# Tuning a minibinder against a Paenibacillus DUF1572 protein

The target is a DUF1572 domain-containing protein from Paenibacillus, and the sequence here may cover just one domain of it.

Target sequence: MMKKFIFESIELLDGHLSTLESCITRLSEQDLWNKLKPELNSIGNLCLHLTGSEYQHIVCGIGGKPFIRKRSHEFLAKGGITGQELIFNLKKVRDQSKQVLMDLNVENLHELVTIHYPPDSNVSVDDYTRSCLSIILFVVEHSSYHTGQIVYMTKLLQESDHHILKWRH

Starting binder, 82 residues: SSYLAGLTPEQREAFDRLDREFDDIEANAANLSEAELERALAEASERVERFLRQLGSSKAELFRLYFRLAYRDARHAYDRAH

The site is mostly helical. One stretch of the target supplies Met2, Lys3, Lys4, Ile6, Phe7, Glu8, Ile10 and Glu11. Another runs from Met102 to Glu107, with a short loop at Leu104 and Asn105. The binder meets this mix of hydrophobic and charged side chains mainly through its fourth helix.

All the structures and binding outcomes here come from computation, and none has been measured. Each design is compared with the reference, meaning the best design up to that point.

## Glu46 to Gln and Arg72 to Lys

With these mutations, contact with the target is predicted to strengthen. Binder Arg72 hydrogen bonds to the backbone of target Met102 and Leu104. Lys keeps the Leu104 bond, adds one to Asn105 and lies against Met102 and Asp103, so its compact amino group may suit this loop better.

Position 46, in the third helix, makes no lasting target contact either way. That points to Lys72, though the pair isn't separated here. Both mutations go into the reference.

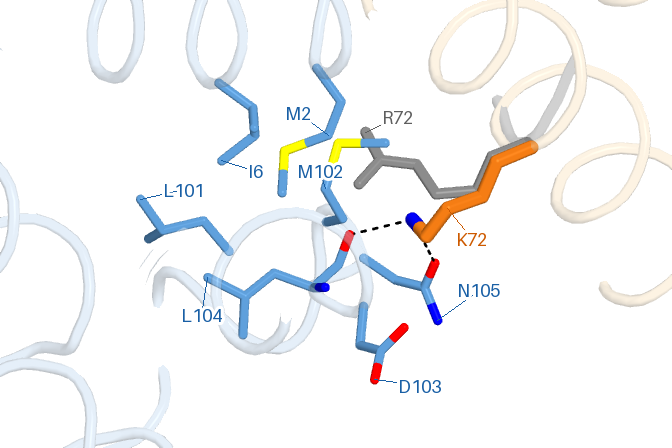
Arg72 to Lys beside target Met102, Leu104 and Asn105, with the old side chain gray, the new one orange and the target's residues blue. The close-ups each come from a single predicted structure, whose polar contacts are dashed; the discussion ignores those that don't recur across predictions.

## Leu62 to Ser

After this mutation, the predicted affinity is higher. Leu62, early in the fourth helix, rests against target Phe7 and Glu11, while Ser touches only Phe7. The shorter contact list doesn't explain the gain, but a small polar group may be a better neighbor for the charged Glu11. Ser62 is carried forward.

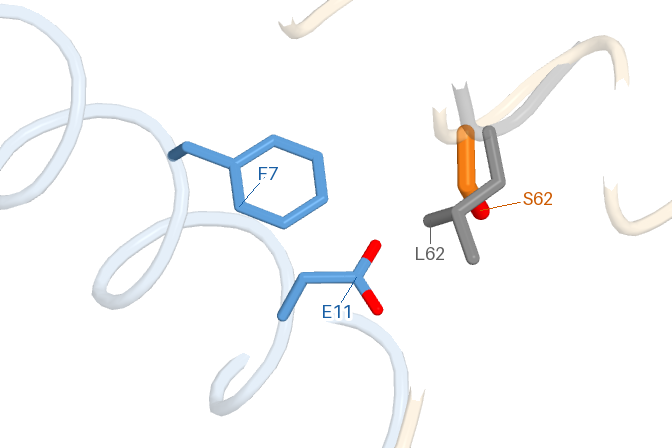
Leu62 to Ser near target Phe7 and Glu11.

## Tyr66 to Pro

This mutation likely makes the binder much looser than the reference. Tyr66 lies against target Lys3 and Phe7, and with Pro the complex can't be modelled reliably. Proline both removes the aromatic ring and disrupts helical hydrogen bonding, so either could be responsible. Tyr66 stays.

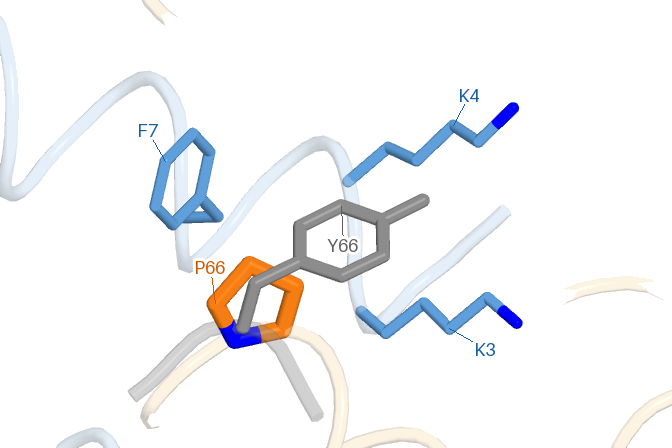
Tyr66 to Pro near target Lys3, Lys4 and Phe7.

## Lys72 to Val

With Val here, contact with the target should weaken sharply, and no dependable binding arrangement emerges. Val is short and has no side-chain donor to replace Lys72's hydrogen bonds to target Leu104 and Asn105. Since nothing else changes, this is direct evidence that position 72 matters. Lys is kept.

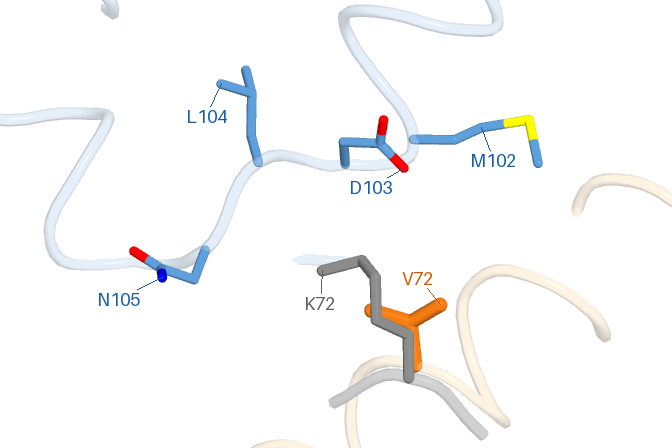
Lys72 to Val beside target Met102 through Asn105.

## Ser1 to Tyr and Asp73 to Trp

The computed affinity is lower after this pair. Tyr1 leans on target Glu8, which Ser only grazes. Trp73 spreads over target Met2, Lys3, Asn105, Val106 and Leu109 and bonds to the Leu104 backbone, but gives up Asp73's hydrogen bond to the Lys3 backbone.

New salt bridges form elsewhere, while binder Asp19 loses its bridge to Lys3, Leu69 leaves Phe7 and Lys72 leaves Met102. The bulky ring may be gaining surface at the expense of the existing fit. Neither mutation is kept.

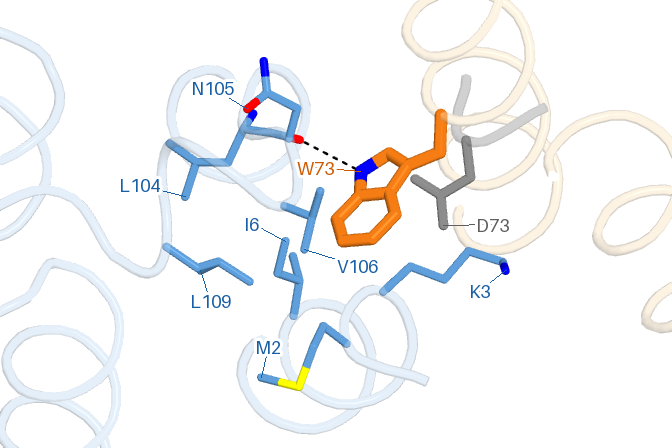
Asp73 to Trp among target Met2, Lys3, Leu104, Asn105, Val106 and Leu109.

## Tyr66 to Gln and Lys72 to Tyr

These mutations likely give a far looser binder, whose position on the target is uncertain. Gln lacks the ring that sits against target Lys3 and Phe7, and Tyr replaces the flexible amine at the target's loop with a rigid ring. Either could do the damage, and both are dropped.

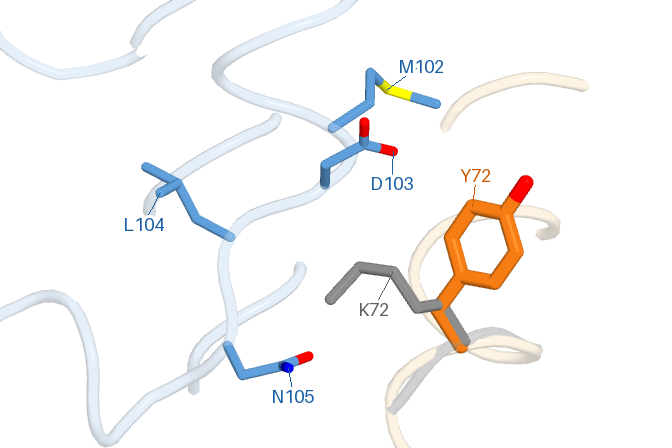
Lys72 to Tyr near target Met102 through Asn105, with the variant laid onto the reference pose.

## Ser62 to Leu and Lys72 to Arg

When both starting residues are restored, binding is expected to weaken greatly. Leu62 touches target Phe7, as Ser does. Arg72 bonds to the Met102 backbone and forms a salt bridge with Asp103, but lacks Lys's bonds to Leu104 and Asn105.

This suggests that a positive charge alone isn't enough at 72, although Leu62 probably shares the blame. The reference stands.

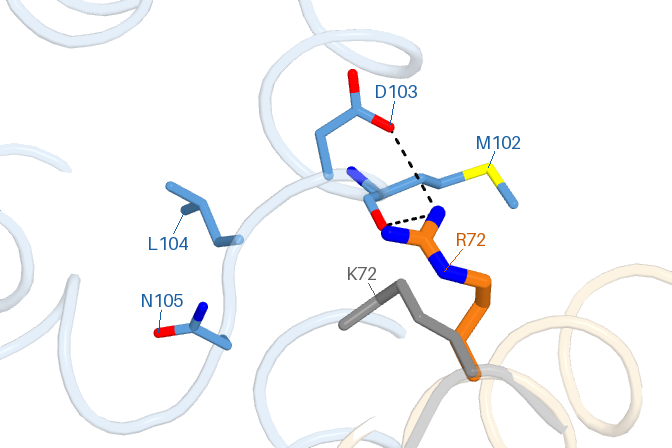
Lys72 to Arg beside target Met102, Asp103, Leu104 and Asn105.

## Ser62 to Thr and Leu69 to Ala

After these mutations, predicted affinity is much lower and the binder can't be placed with confidence. Leu69 sits in the middle of the interface, touching target Lys3, Ile6, Phe7 and Met102. Ala would probably leave a gap there. That looks more serious than Thr's extra methyl beside Phe7, but the two aren't tested apart. Both are discarded.

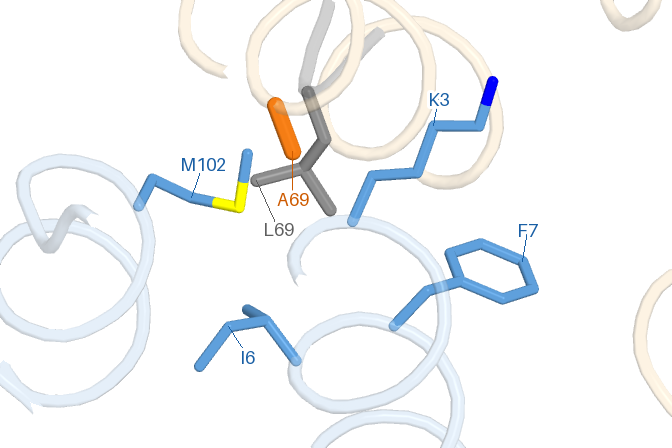
Leu69 to Ala among target Lys3, Ile6, Phe7 and Met102.

## Asp23 to Gly and Lys72 to His

This pair likely makes the binder far looser than the reference. Gly removes the salt bridge from the binder's second helix to target Lys3 and may destabilize that helix. His72 keeps the hydrogen bonds to Leu104 and Asn105 but loses contact with Met102.

Those loop bonds apparently can't hold the interface together by themselves. Asp23 and Lys72 remain.

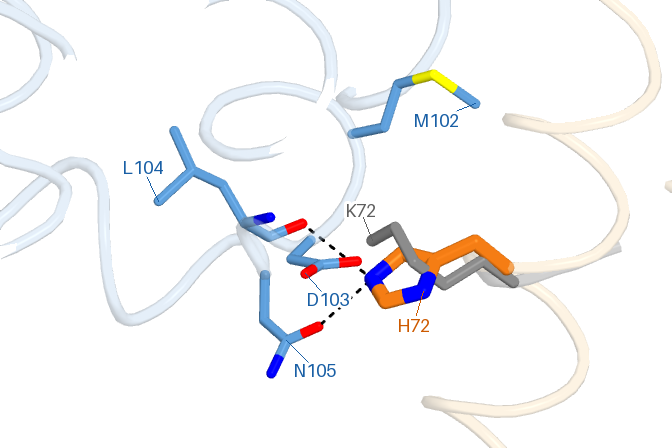
Lys72 to His beside target Met102 through Asn105.

## Ala70 to Trp and Arg80 to Glu

With these in place, contact should weaken severely, and the model gives no trustworthy complex. Arg80, near the binder's C-terminus, forms a salt bridge with target Glu107, so Glu would put like charges together. Ala70 only brushes target Lys3, and Trp may crowd that spot. Both explanations are plausible, and neither mutation is kept.

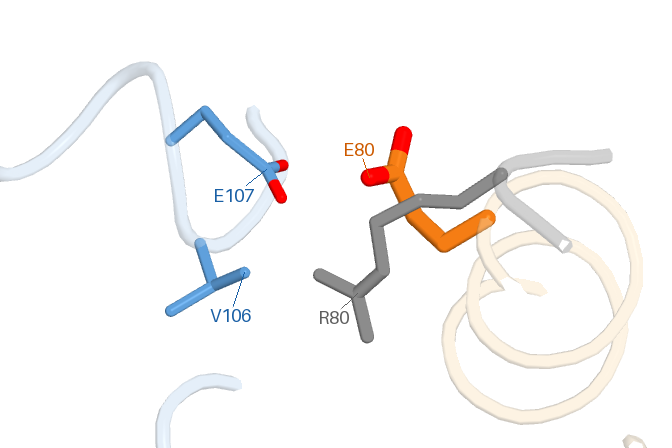
Arg80 to Glu near target Val106 and Glu107.

## Leu65 to Phe and Arg68 to Pro

The modelled affinity is lower after this pair. Phe65 keeps Leu's contacts with target Phe7, Ile10 and Met102 and also reaches Lys98. Pro68 hardly reaches Met102, which Arg lies against, and it may distort the main binding helix. Phe could therefore be acceptable alone, but this design can't tell us. The reference is unchanged.

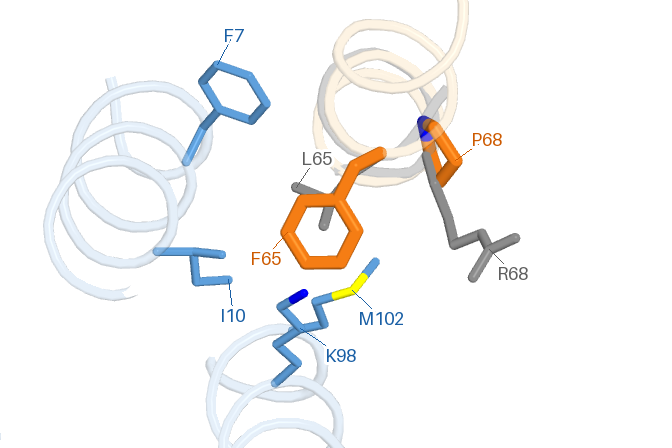
Leu65 to Phe and Arg68 to Pro near target Phe7, Ile10, Lys98 and Met102.

## Phe22 to Ile and Tyr66 to Arg

These mutations likely loosen binding a great deal, leaving no reliable model of the complex. Arg66 would trade the ring against target Phe7 for a positive charge near Lys3. Phe22, in the second helix, has no persistent target contact, though changing it could disturb the binder's own fold. Both are set aside.

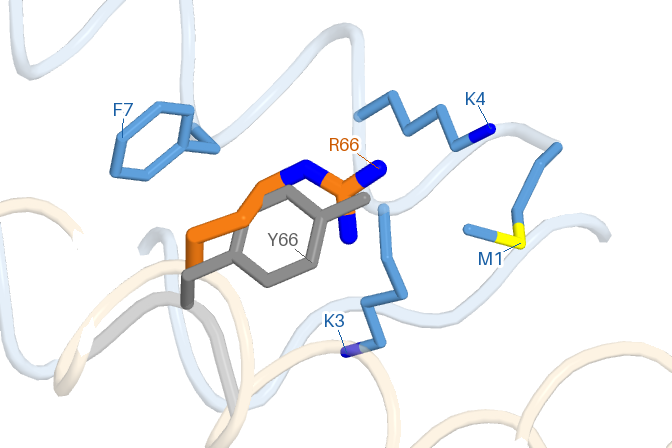
Tyr66 to Arg near target Lys3, Lys4 and Phe7.

## Ser62 to Ala and Leu65 to Val

When these are applied, contact is predicted to weaken. Ala62 still touches target Phe7. Val65 keeps Ile10 and Met102 and picks up Lys98, but loses Phe7.

The binder's first three residues gain hydrogen bonds to target Glu11, while Leu69 loses Phe7 and Lys72 loses both Met102 and its Leu104 bond. The smaller side chains may let the helix slip out of its preferred position. Neither is carried forward.

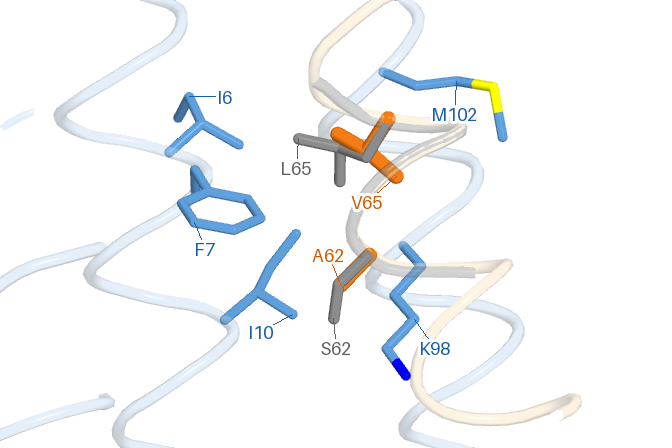
Leu65 to Val and Ser62 to Ala near target Phe7, Ile10, Lys98 and Met102, with the old binder laid onto the new pose.

## Ser62 to Met and Arg68 to Phe

After this pair, the expected affinity is lower. Met62 touches target Phe7 and Glu11, much as the original Leu does, and Phe68 takes over Arg's contact with Met102. The contacts show no obvious loss, but the result fits the idea that a large hydrophobic residue at 62 is unhelpful. Ser62 and Arg68 stay.

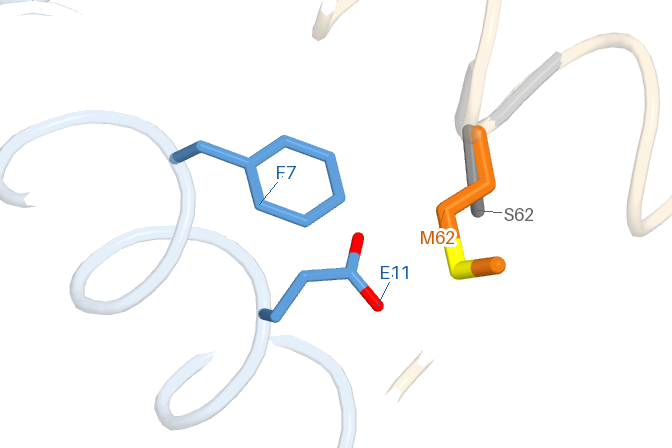
Ser62 to Met near target Phe7 and Glu11.

## Tyr3 to Gln and Phe63 to Leu

These mutations likely make the binder tighter than the reference. In the first helix, Tyr3 lies against target Phe7, whereas Gln lies against Glu11. Leu63 makes glancing contact with Phe7, where Phe has no consistent contact.

Removing two rings may let the binder settle differently, and Ser62 now hydrogen bonds to Glu11. The credit can't be divided, and both mutations enter the reference.

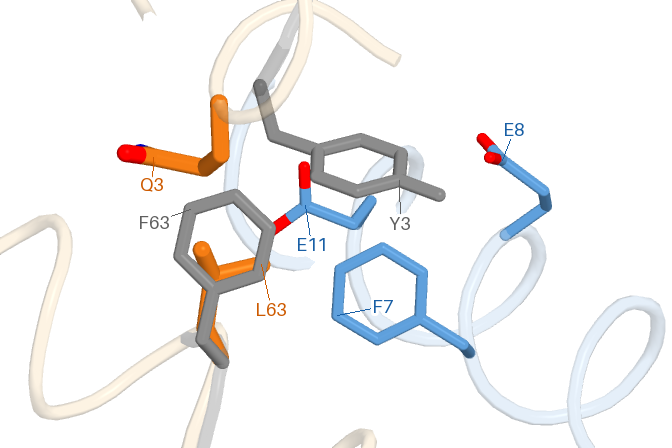
Tyr3 to Gln and Phe63 to Leu near target Phe7, Glu8 and Glu11.

## Tyr66 to Gln and Leu69 to Gln

With both mutations, contact should weaken drastically, and the predicted placement becomes unreliable. Tyr66 and Leu69 together cover target Lys3, Ile6, Phe7 and Met102. Polar amides are probably poor substitutes on such a hydrophobic patch. Both are dropped.

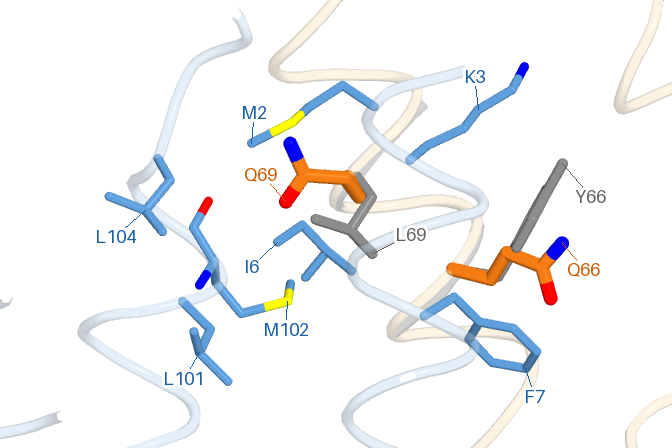
Leu69 to Gln and Tyr66 to Gln near target Lys3, Ile6, Phe7 and Met102, with the variant laid onto the reference pose.

## Ser62 to Tyr and Lys72 to Ile

The computed affinity is far lower after this pair, with no convincing bound arrangement. Tyr puts a large ring where Ser bonds to target Glu11. Ile, like Val, can't replace Lys's side-chain bonds to Leu104 and Asn105, which might be enough to explain the result. The reference stands.

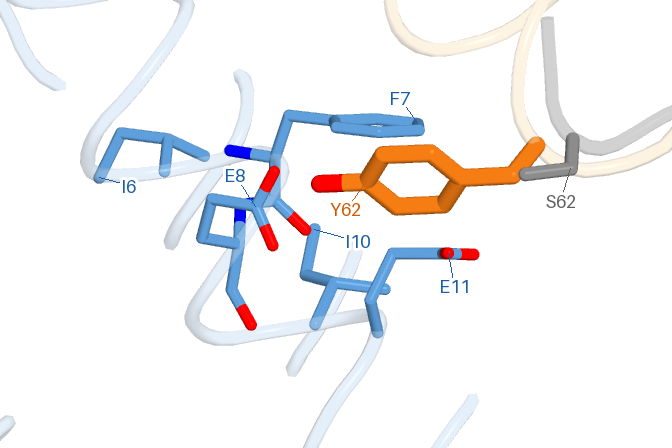
Ser62 to Tyr near target Phe7 and Glu11, with the variant laid onto the reference pose.

## Ser58 to Glu

This mutation likely leaves the binder about as tight as the reference. Position 58, at the start of the fourth helix, stays clear of the target as either Ser or Glu, which fits the neutral result. Ser58 is retained.

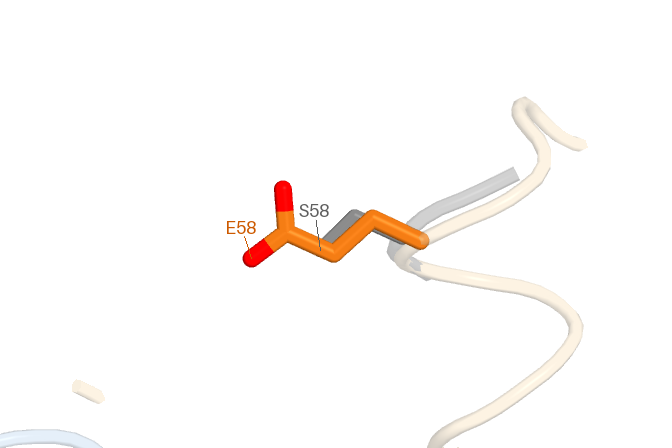
Ser58 to Glu, with no target residue close enough to be drawn.

## What the target wants from a binder

The best design carries Tyr3 to Gln, Glu46 to Gln, Leu62 to Ser, Phe63 to Leu and Arg72 to Lys. It is predicted to bind far better than the start, and its interface is modelled with confidence.

Final binder: SSQLAGLTPEQREAFDRLDREFDDIEANAANLSEAELERALAEASQRVERFLRQLGSSKAESLRLYFRLAYKDARHAYDRAH

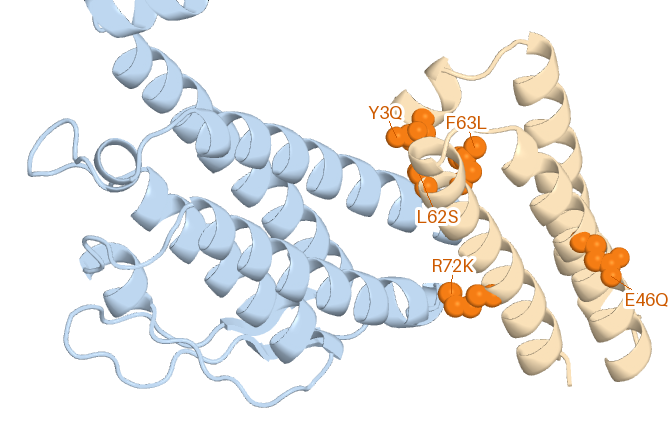
The final complex, with the target pale blue, the binder pale orange and the side chains that differ from the start as orange spheres.

The predictions favor a hydrophobic center on the binder's fourth helix, with Leu65, Tyr66 and Leu69 covering target Ile6, Phe7, Ile10, Met102 and the Lys3 side chain. At 72 they favor Lys, which rests on Met102 while hydrogen bonding to Leu104 and Asn105. Near target Glu11, they favor a small polar Ser at 62, along with Gln3 and Leu63 as a pair.

Around that center, the favored design matches the target's charges. Binder Asp19 and Asp23 pair with Lys3, Asp73 bonds to the Lys3 backbone, and His76 and Arg80 engage Glu107. Support for these is less direct, since they are either untested or changed only alongside other residues.

The predictions argue against proline within the fourth helix, small or polar replacements in the hydrophobic center, bulk at 62 or 73, branched hydrophobic residues at 72, and a negative charge facing target Glu107.